Target, a bacterial Dabb family protein: MFIHIFGFRWKPAATDEDKARARKEILAFRNVIAGLAAVNVGRNLSERAQGYEFCGLMTFTSKEAFDAYFTHPAHMALLDWLVPLIDPVELDFEA

Starting design, a 78-residue minibinder: GDDDEEEAEIERKLEWYAQQMQRVAERARRLAAAAASGEGAAEFRAFLEVMAASPFMRNLAREFRELLRELIRRRRRR

The predicted pose of the binder on its target:
């Protein structure tokens, strides 16, 4: 399994509508991304969140499945509008 | 202070963009190698079409360059 964890700090321009859209589009990856075994998105409840309010965890069946996801049209479409609104962090590992 | 935190934020964003560039380059290399060996030509063409159409990909080099200029400017003032 390849585990892709991410967190977003939202830039001031990001609206609640943008945050809801990000959640919806990320959860929808389960319908279109091959080798995506699980996707979970939620609010960071840690007192040590360091501003990373929005969290996600994606579980891929392999590193190859993650590599294909990264350049998949659905992922690129998300990044096209999302990246200007976030300061992201990632934790990636094999399990 | 505030200047140190702003510089650290710029450095984190530069590193994130560099990582995205590496991911794209590695994927391109693997797909091209597969296509050259007679496998995955359609997959490689689809990859190239997605990269050509993506505003994120078109803007990536510009955003990296702009952040790098800002980092250099801040460091020269120190």
């Amino acid at each position: 399994m390849f585990i892709h964890i991410f967190g977003f700090r939202w830039k001031p321009a990001a609206t609640d509508e943008d945050k809801a859209r990000a959640r919806k589009e990320i959860l929808a990856f389960r319908n279109v991304i091959a080798g995506l075994a699980a996707v979970n998105v939620g609010r960071n409840l840690s007192e040590r969140a360091q501003g990373y309010e929005f969290c996600g965890l994606m579980t891929f069946t392999s590193k190859e499945a993650f590599d294909a996801y990264f350049t998949h049209p659905a992922h690129m479409a998300l990044l096209d509008w999302l990246v200007p609104l976030i300061d992201p962090v990632e934790l990636d590992f094999e399990a | 202070g505030d200047d140190d935190e702003e510089e650290a934020e710029i450095e984190r964003k530069l590193e994130w963009y560099a990582q995205q560039m590496q991911r794209v380059a590695e994927r391109a290399r693997r797909l091209a190698a597969a296509a050259a060996s007679g496998e995955g030509a359609a997959e490689f063409r689809a990859f190239l079409e997605v990269m050509a159409a993506s505003p994120f990909m078109r803007n990536l080099a510009r955003e990296f360059r702009e952040l790098l200029r800002e980092l250099i400017r801040r460091r020269r003032r120190r």

The site combined a helical stretch of the target, roughly F66 to V83, with neighboring strand residues R9 and I86 to D92. It offered nonpolar side chains (F70, P73, M76, L79, V83, P88) among many acidic ones (E64, D67, D80, D87, E90, D92). The binder's first helix ran from the strand residues across target F70, its second lay by target T71 to M76, and the following loop and third helix met the area around target D80. All structures and binding changes here were computed, and none was measured experimentally.

## Trial 1: V50R

V50R, in the binder's second helix, was predicted to diminish binding. Valine had rested against target P73, and arginine kept that contact while adding a hydrogen bond to the backbone of target T71. Farther away, however, binder K13 left target I86 and P88 and replaced binder R12 as the partner of target D87. The long side chain may have shifted the whole binder.

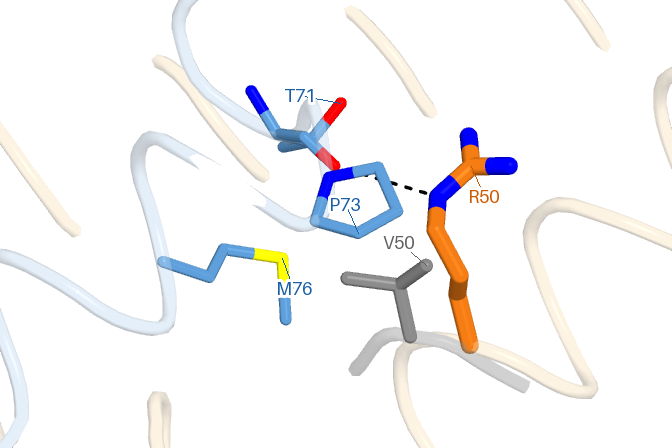
V50R beside target T71, P73 and M76, with the old side chain in gray, the new one in orange and target residues in blue. The close-ups each come from a single predicted structure, whose polar contacts are dashed; a bond that most other predictions lack is treated as absent in the text.

## Trial 2: K13H

K13H, in the first helix, underperformed the starting design in silico. Lysine had hydrogen-bonded to the backbone of target I86 and leaned on target P88, whereas histidine only grazed them. Its shorter, stiffer side chain probably could not settle onto this strand.

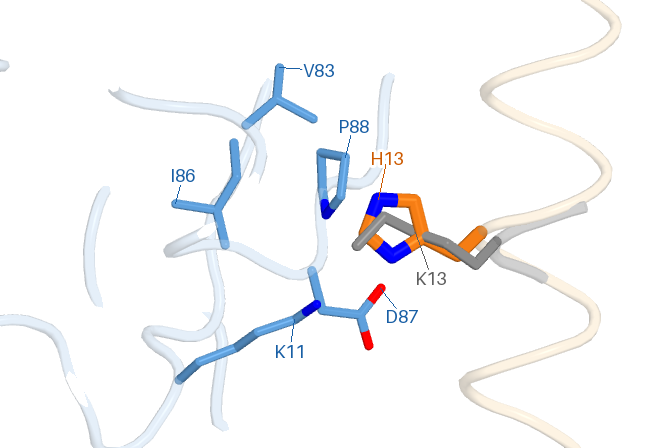
K13H with target K11, V83, I86, D87 and P88.

## Trial 3: K13M+P55K

K13M+P55K was computed to be favorable and became the current lead. Methionine gave up the hydrogen bond to target I86 but lay against target D87 and P88, a reasonable fit for a flexible, uncharged chain. At the start of the third helix, lysine kept proline's contact with target D80 and added a backbone hydrogen bond to it. This trial alone could not say which edit helped.

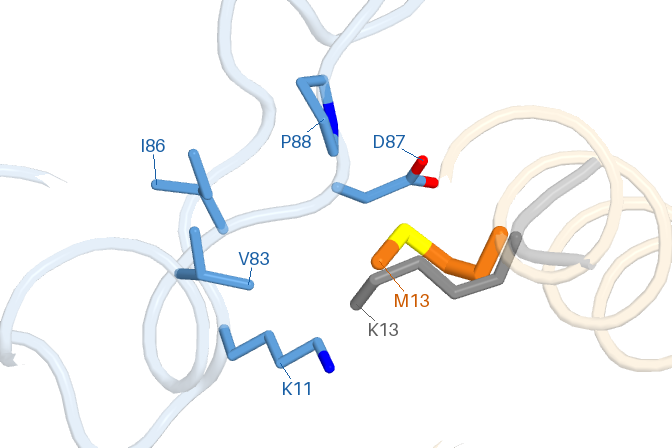
K13M with target K11, V83, I86, D87 and P88.

## Trial 4: M13K+Q19Y

Predicted binding diminished sharply with M13K+Q19Y. Restoring lysine removed methionine's contacts with target D87 and P88 and put a positive charge near target K11. Binder E5 and R12 also lost their salt bridges to target R9 and D87. Tyrosine, like the glutamine it replaced in the first helix, hardly reached target E90. Charge repulsion was a plausible cause, though the edits were not separated.

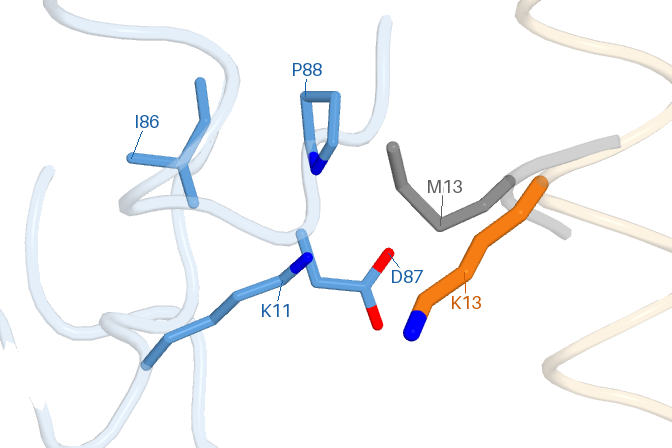
M13K near target K11, I86, D87 and P88.

## Trial 5: S54T+M57Q

S54T+M57Q underperformed the current lead by a wide margin in silico. In the binder's loop, serine had hydrogen-bonded to target D80, while threonine sat against target M76 instead. In the third helix, methionine's contact with target M76 gave way to a glutamine with no lasting partner. Either change could have been responsible.

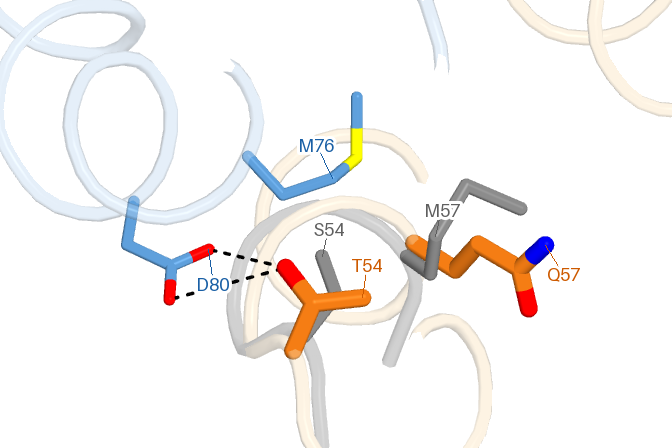
S54T and M57Q with target M76 and D80.

## Trial 6: V24I

V24I left predicted binding essentially unchanged and was not kept. Both side chains reached from the first helix to target F70, so the extra carbon appeared to be tolerated without adding anything useful.

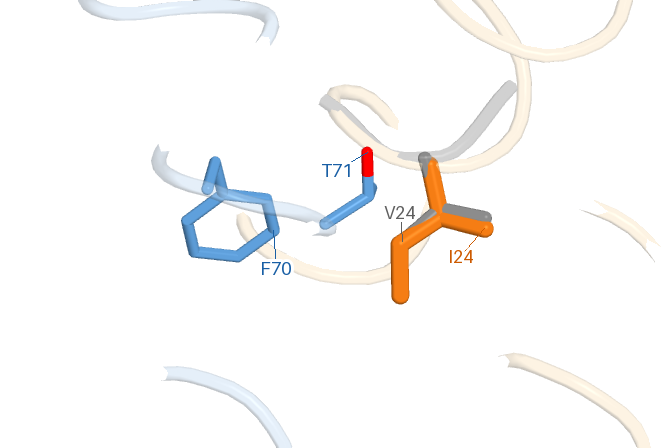
V24I next to target F70 and T71.

## Trial 7: R27L

R27L was computed to be strongly unfavorable. This first-helix arginine had stretched along target D67, A68 and T71 and formed a salt bridge with target E64. The leucine variant could not be placed reliably, so its contacts were unknown. Leucine presumably lacked the reach and positive charge that suited this acidic patch.

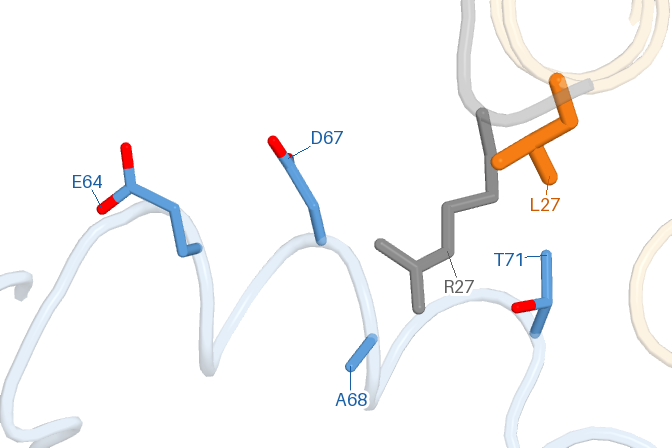
R27L with target E64, D67, A68 and T71.

## Trial 8: F47I

F47I, in the second helix, was predicted to diminish binding greatly. Phenylalanine had rested on target T71, and with isoleucine no dependable arrangement of the complex emerged. That modest contact hardly explained so large a loss, although the ring may also have supported the binder's own helices.

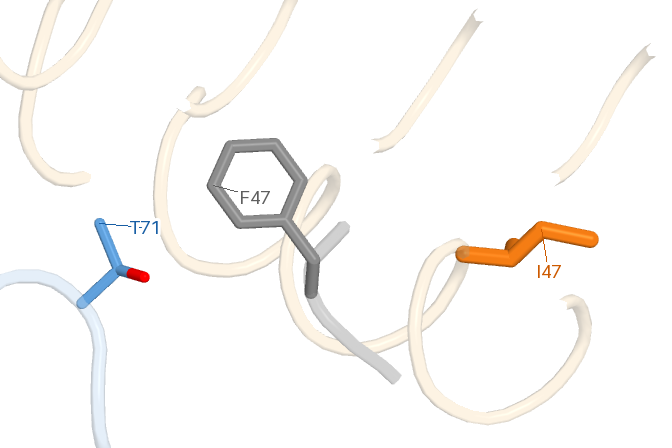
F47I by target T71, with the variant laid onto the earlier design's pose.

## Trial 9: F56R

F56R heavily underperformed in silico. From the third helix, phenylalanine had covered target L79 and V83 while its backbone hydrogen-bonded to target D80. The variant's position on the target was uncertain. A charged group was probably a poor match for that nonpolar patch, even with an aspartate nearby.

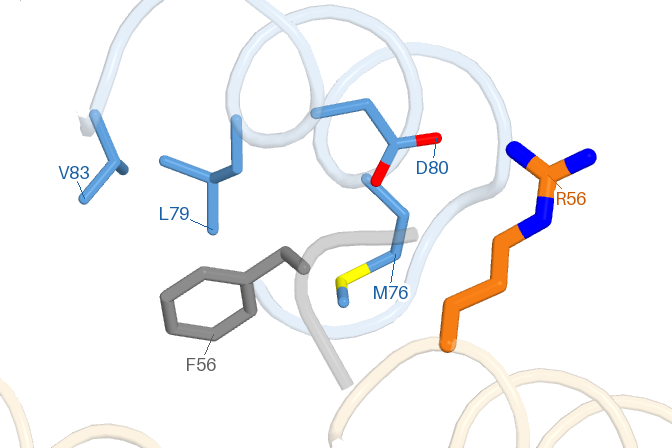
F56R with target M76, L79, D80 and V83, the variant being laid onto the earlier design's pose.

## Trial 10: R12E

The charge reversal R12E was computed to be unfavorable. This first-helix arginine had paired with target D87 despite lying near the like-charged target R9. Glutamate might have been expected to pair with that R9, but it found no stable partner, and binder E9 took over from binder E5 there. The bridge to target D87 seemed to be worth more than relief from repulsion.

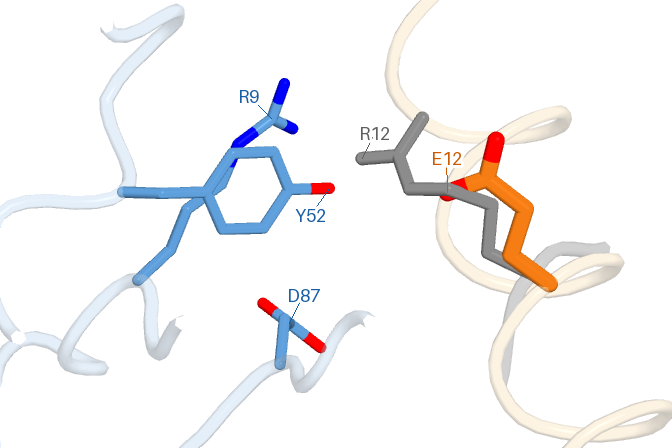
R12E among target R9, Y52 and D87.

## Trial 11: F56A

F56A diminished predicted binding. Alanine retained the backbone hydrogen bond to target D80 and the contact with target L79, but target V83 lost touch with both this position and binder W16. The penalty was milder than with arginine, suggesting that this patch tolerated a small nonpolar residue better than a charged one, while preferring the ring.

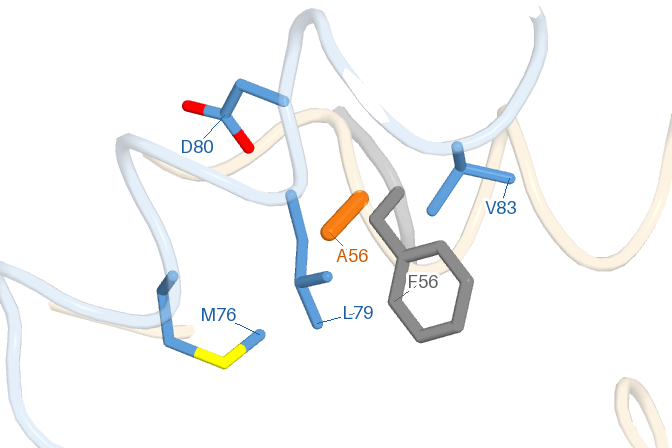
F56A with target M76, L79, D80 and V83.

## Trial 12: S54H

S54H came out as highly unfavorable in the computation. Serine had donated a hydrogen bond to target D80, and the histidine variant gave no trustworthy placement to inspect. Together with the earlier threonine variant, this suggested that the loop had room for a small hydroxyl side chain and little else.

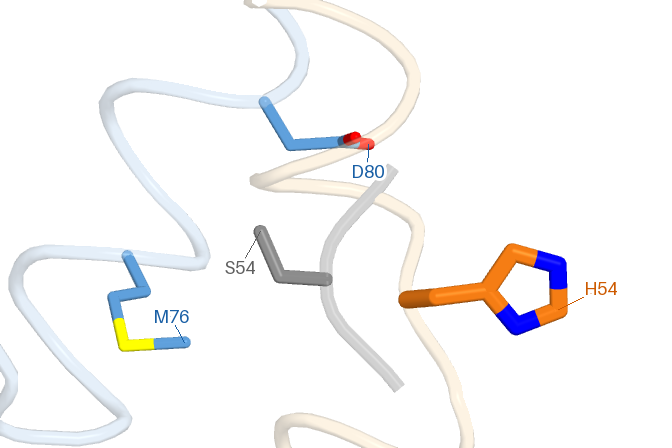
S54H beside target M76 and D80.

## Trial 13: M13V+Y17L

M13V+Y17L, both in the first helix, was predicted to diminish binding substantially. Valine still touched target D87 but no longer reached target P88, and leucine only brushed target V83, where tyrosine had rested. The binder's salt bridges to target R9 and E64 also disappeared. Shorter side chains may have loosened this helix's fit, but neither edit could be blamed alone.

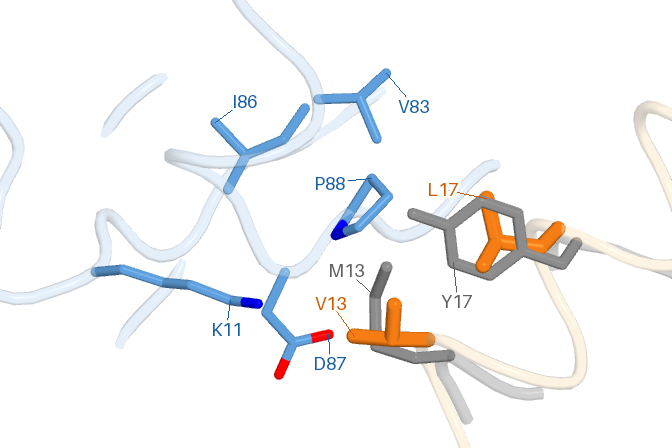
M13V and Y17L with target K11, V83, I86, D87 and P88.

## Trial 14: V50L

In silico, V50L underperformed the current lead severely. Valine had nestled against target P73 and M76, whereas leucine held no consistent contact with the target. Since arginine had also fared poorly, the position seemed to prefer a compact side chain branched close to the backbone.

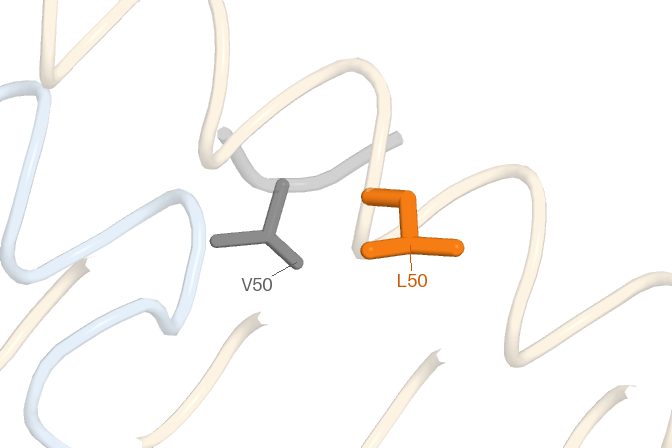
V50L, with the previous binder laid onto the new pose and no target residues drawn.

## Trial 15: V50T

V50T was predicted to boost binding and joined K13M+P55K in the current lead. Threonine has nearly the shape of valine, and it preserved the contacts with target P73 and M76, consistent with a preference for short, branched side chains. No new hydrogen bond to the target appeared, so the contacts did not explain the gain itself.

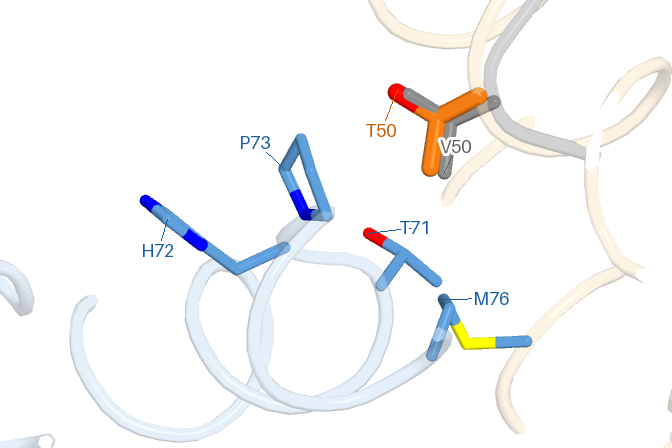
V50T with target T71, H72, P73 and M76.

## Trial 16: K55P

The reversion K55P was computed to be about neutral, and the current lead kept its lysine. Proline, which has no backbone NH, lost the hydrogen bond to target D80 but still lay against that residue, as binder F56 now did too. This suggested that K13M had supplied most of the benefit in trial 3.

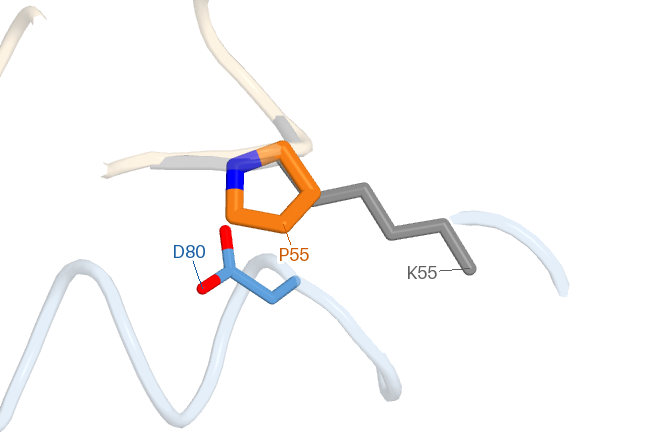
K55P next to target D80.

## Trial 17: W16H

W16H underperformed in silico. Tryptophan had spanned target V83 and P88 from the first helix and hydrogen-bonded to target E90, while histidine kept only the contact with P88. The smaller ring apparently could not cover the nonpolar surface and reach the carboxylate as well.

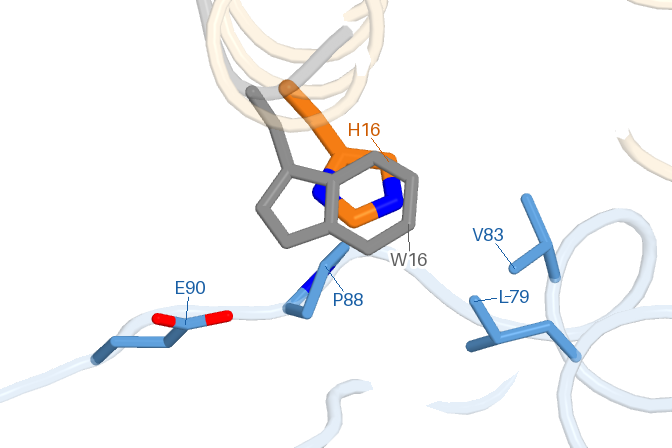
W16H with target L79, V83, P88 and E90.

## Trial 18: M57A

M57A outperformed the current lead in silico and was kept. Methionine had pressed against target M76, which alanine scarcely reached, and neighboring binder F56 gained contact with target D80. Removing bulk may have let the third helix seat better. Because methionine proved dispensable, S54T became the likelier cause of the loss in trial 5, although glutamine could have carried its own penalty.

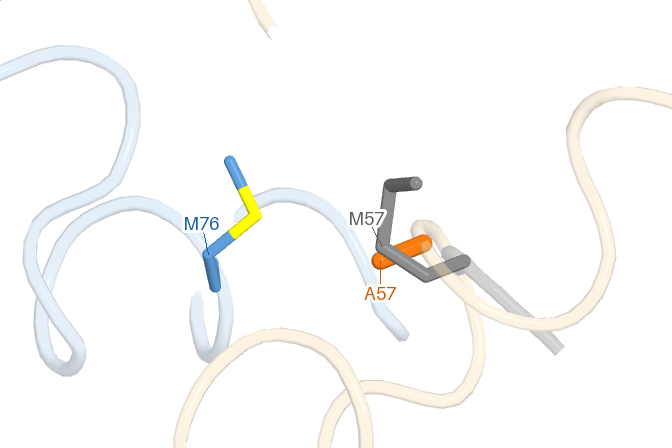
M57A beside target M76.

## The final design and the target's preferences

The best design overall carried K13M+V50T+P55K+M57A. It far outperformed the starting design in silico, and its interface was predicted with confidence.

Final sequence: GDDDEEEAEIERMLEWYAQQMQRVAERARRLAAAAASGEGAAEFRAFLETMAASKFARNLAREFRELLRELIRRRRRR

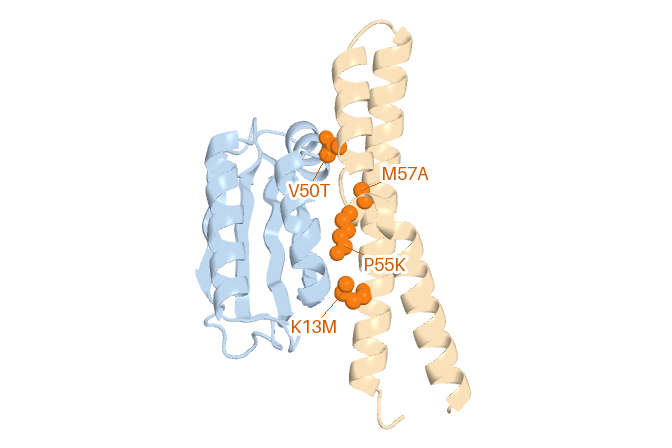
The whole final complex, with the target in pale blue, the binder in pale orange and side chains that differ from the start as orange spheres.

Along the binder's first helix, the predictions favored long or broad nonpolar side chains: M13 over target P88, and W16 across target V83 and P88 with its ring NH directed at target E90. They also favored arginines facing the acidic surface, with binder R12 at target D87 and binder R27 along target D67 to T71. Binder Q20 and R23 covered target F70, R23 bridged to target E90 and D92, and binder R30 paired with target D67, but these positions were never varied.

Across the rest of the binder, the predictions favored phenylalanine at 47 against target T71 and at 56 over target L79 and V83. Small residues suited the nearby positions: threonine at 50 by target P73 and M76, serine at 54 bonding to target D80, and alanine at 57. Binder position 24 accepted valine or isoleucine, and 55 accepted lysine or proline.

For predicted binding, the things to avoid were extra bulk at binder positions 50 and 54, a charged or short side chain at 13, a positive charge at 56, loss of the large rings at 16, 47 and 56, and removal of the arginines at 12 and 27.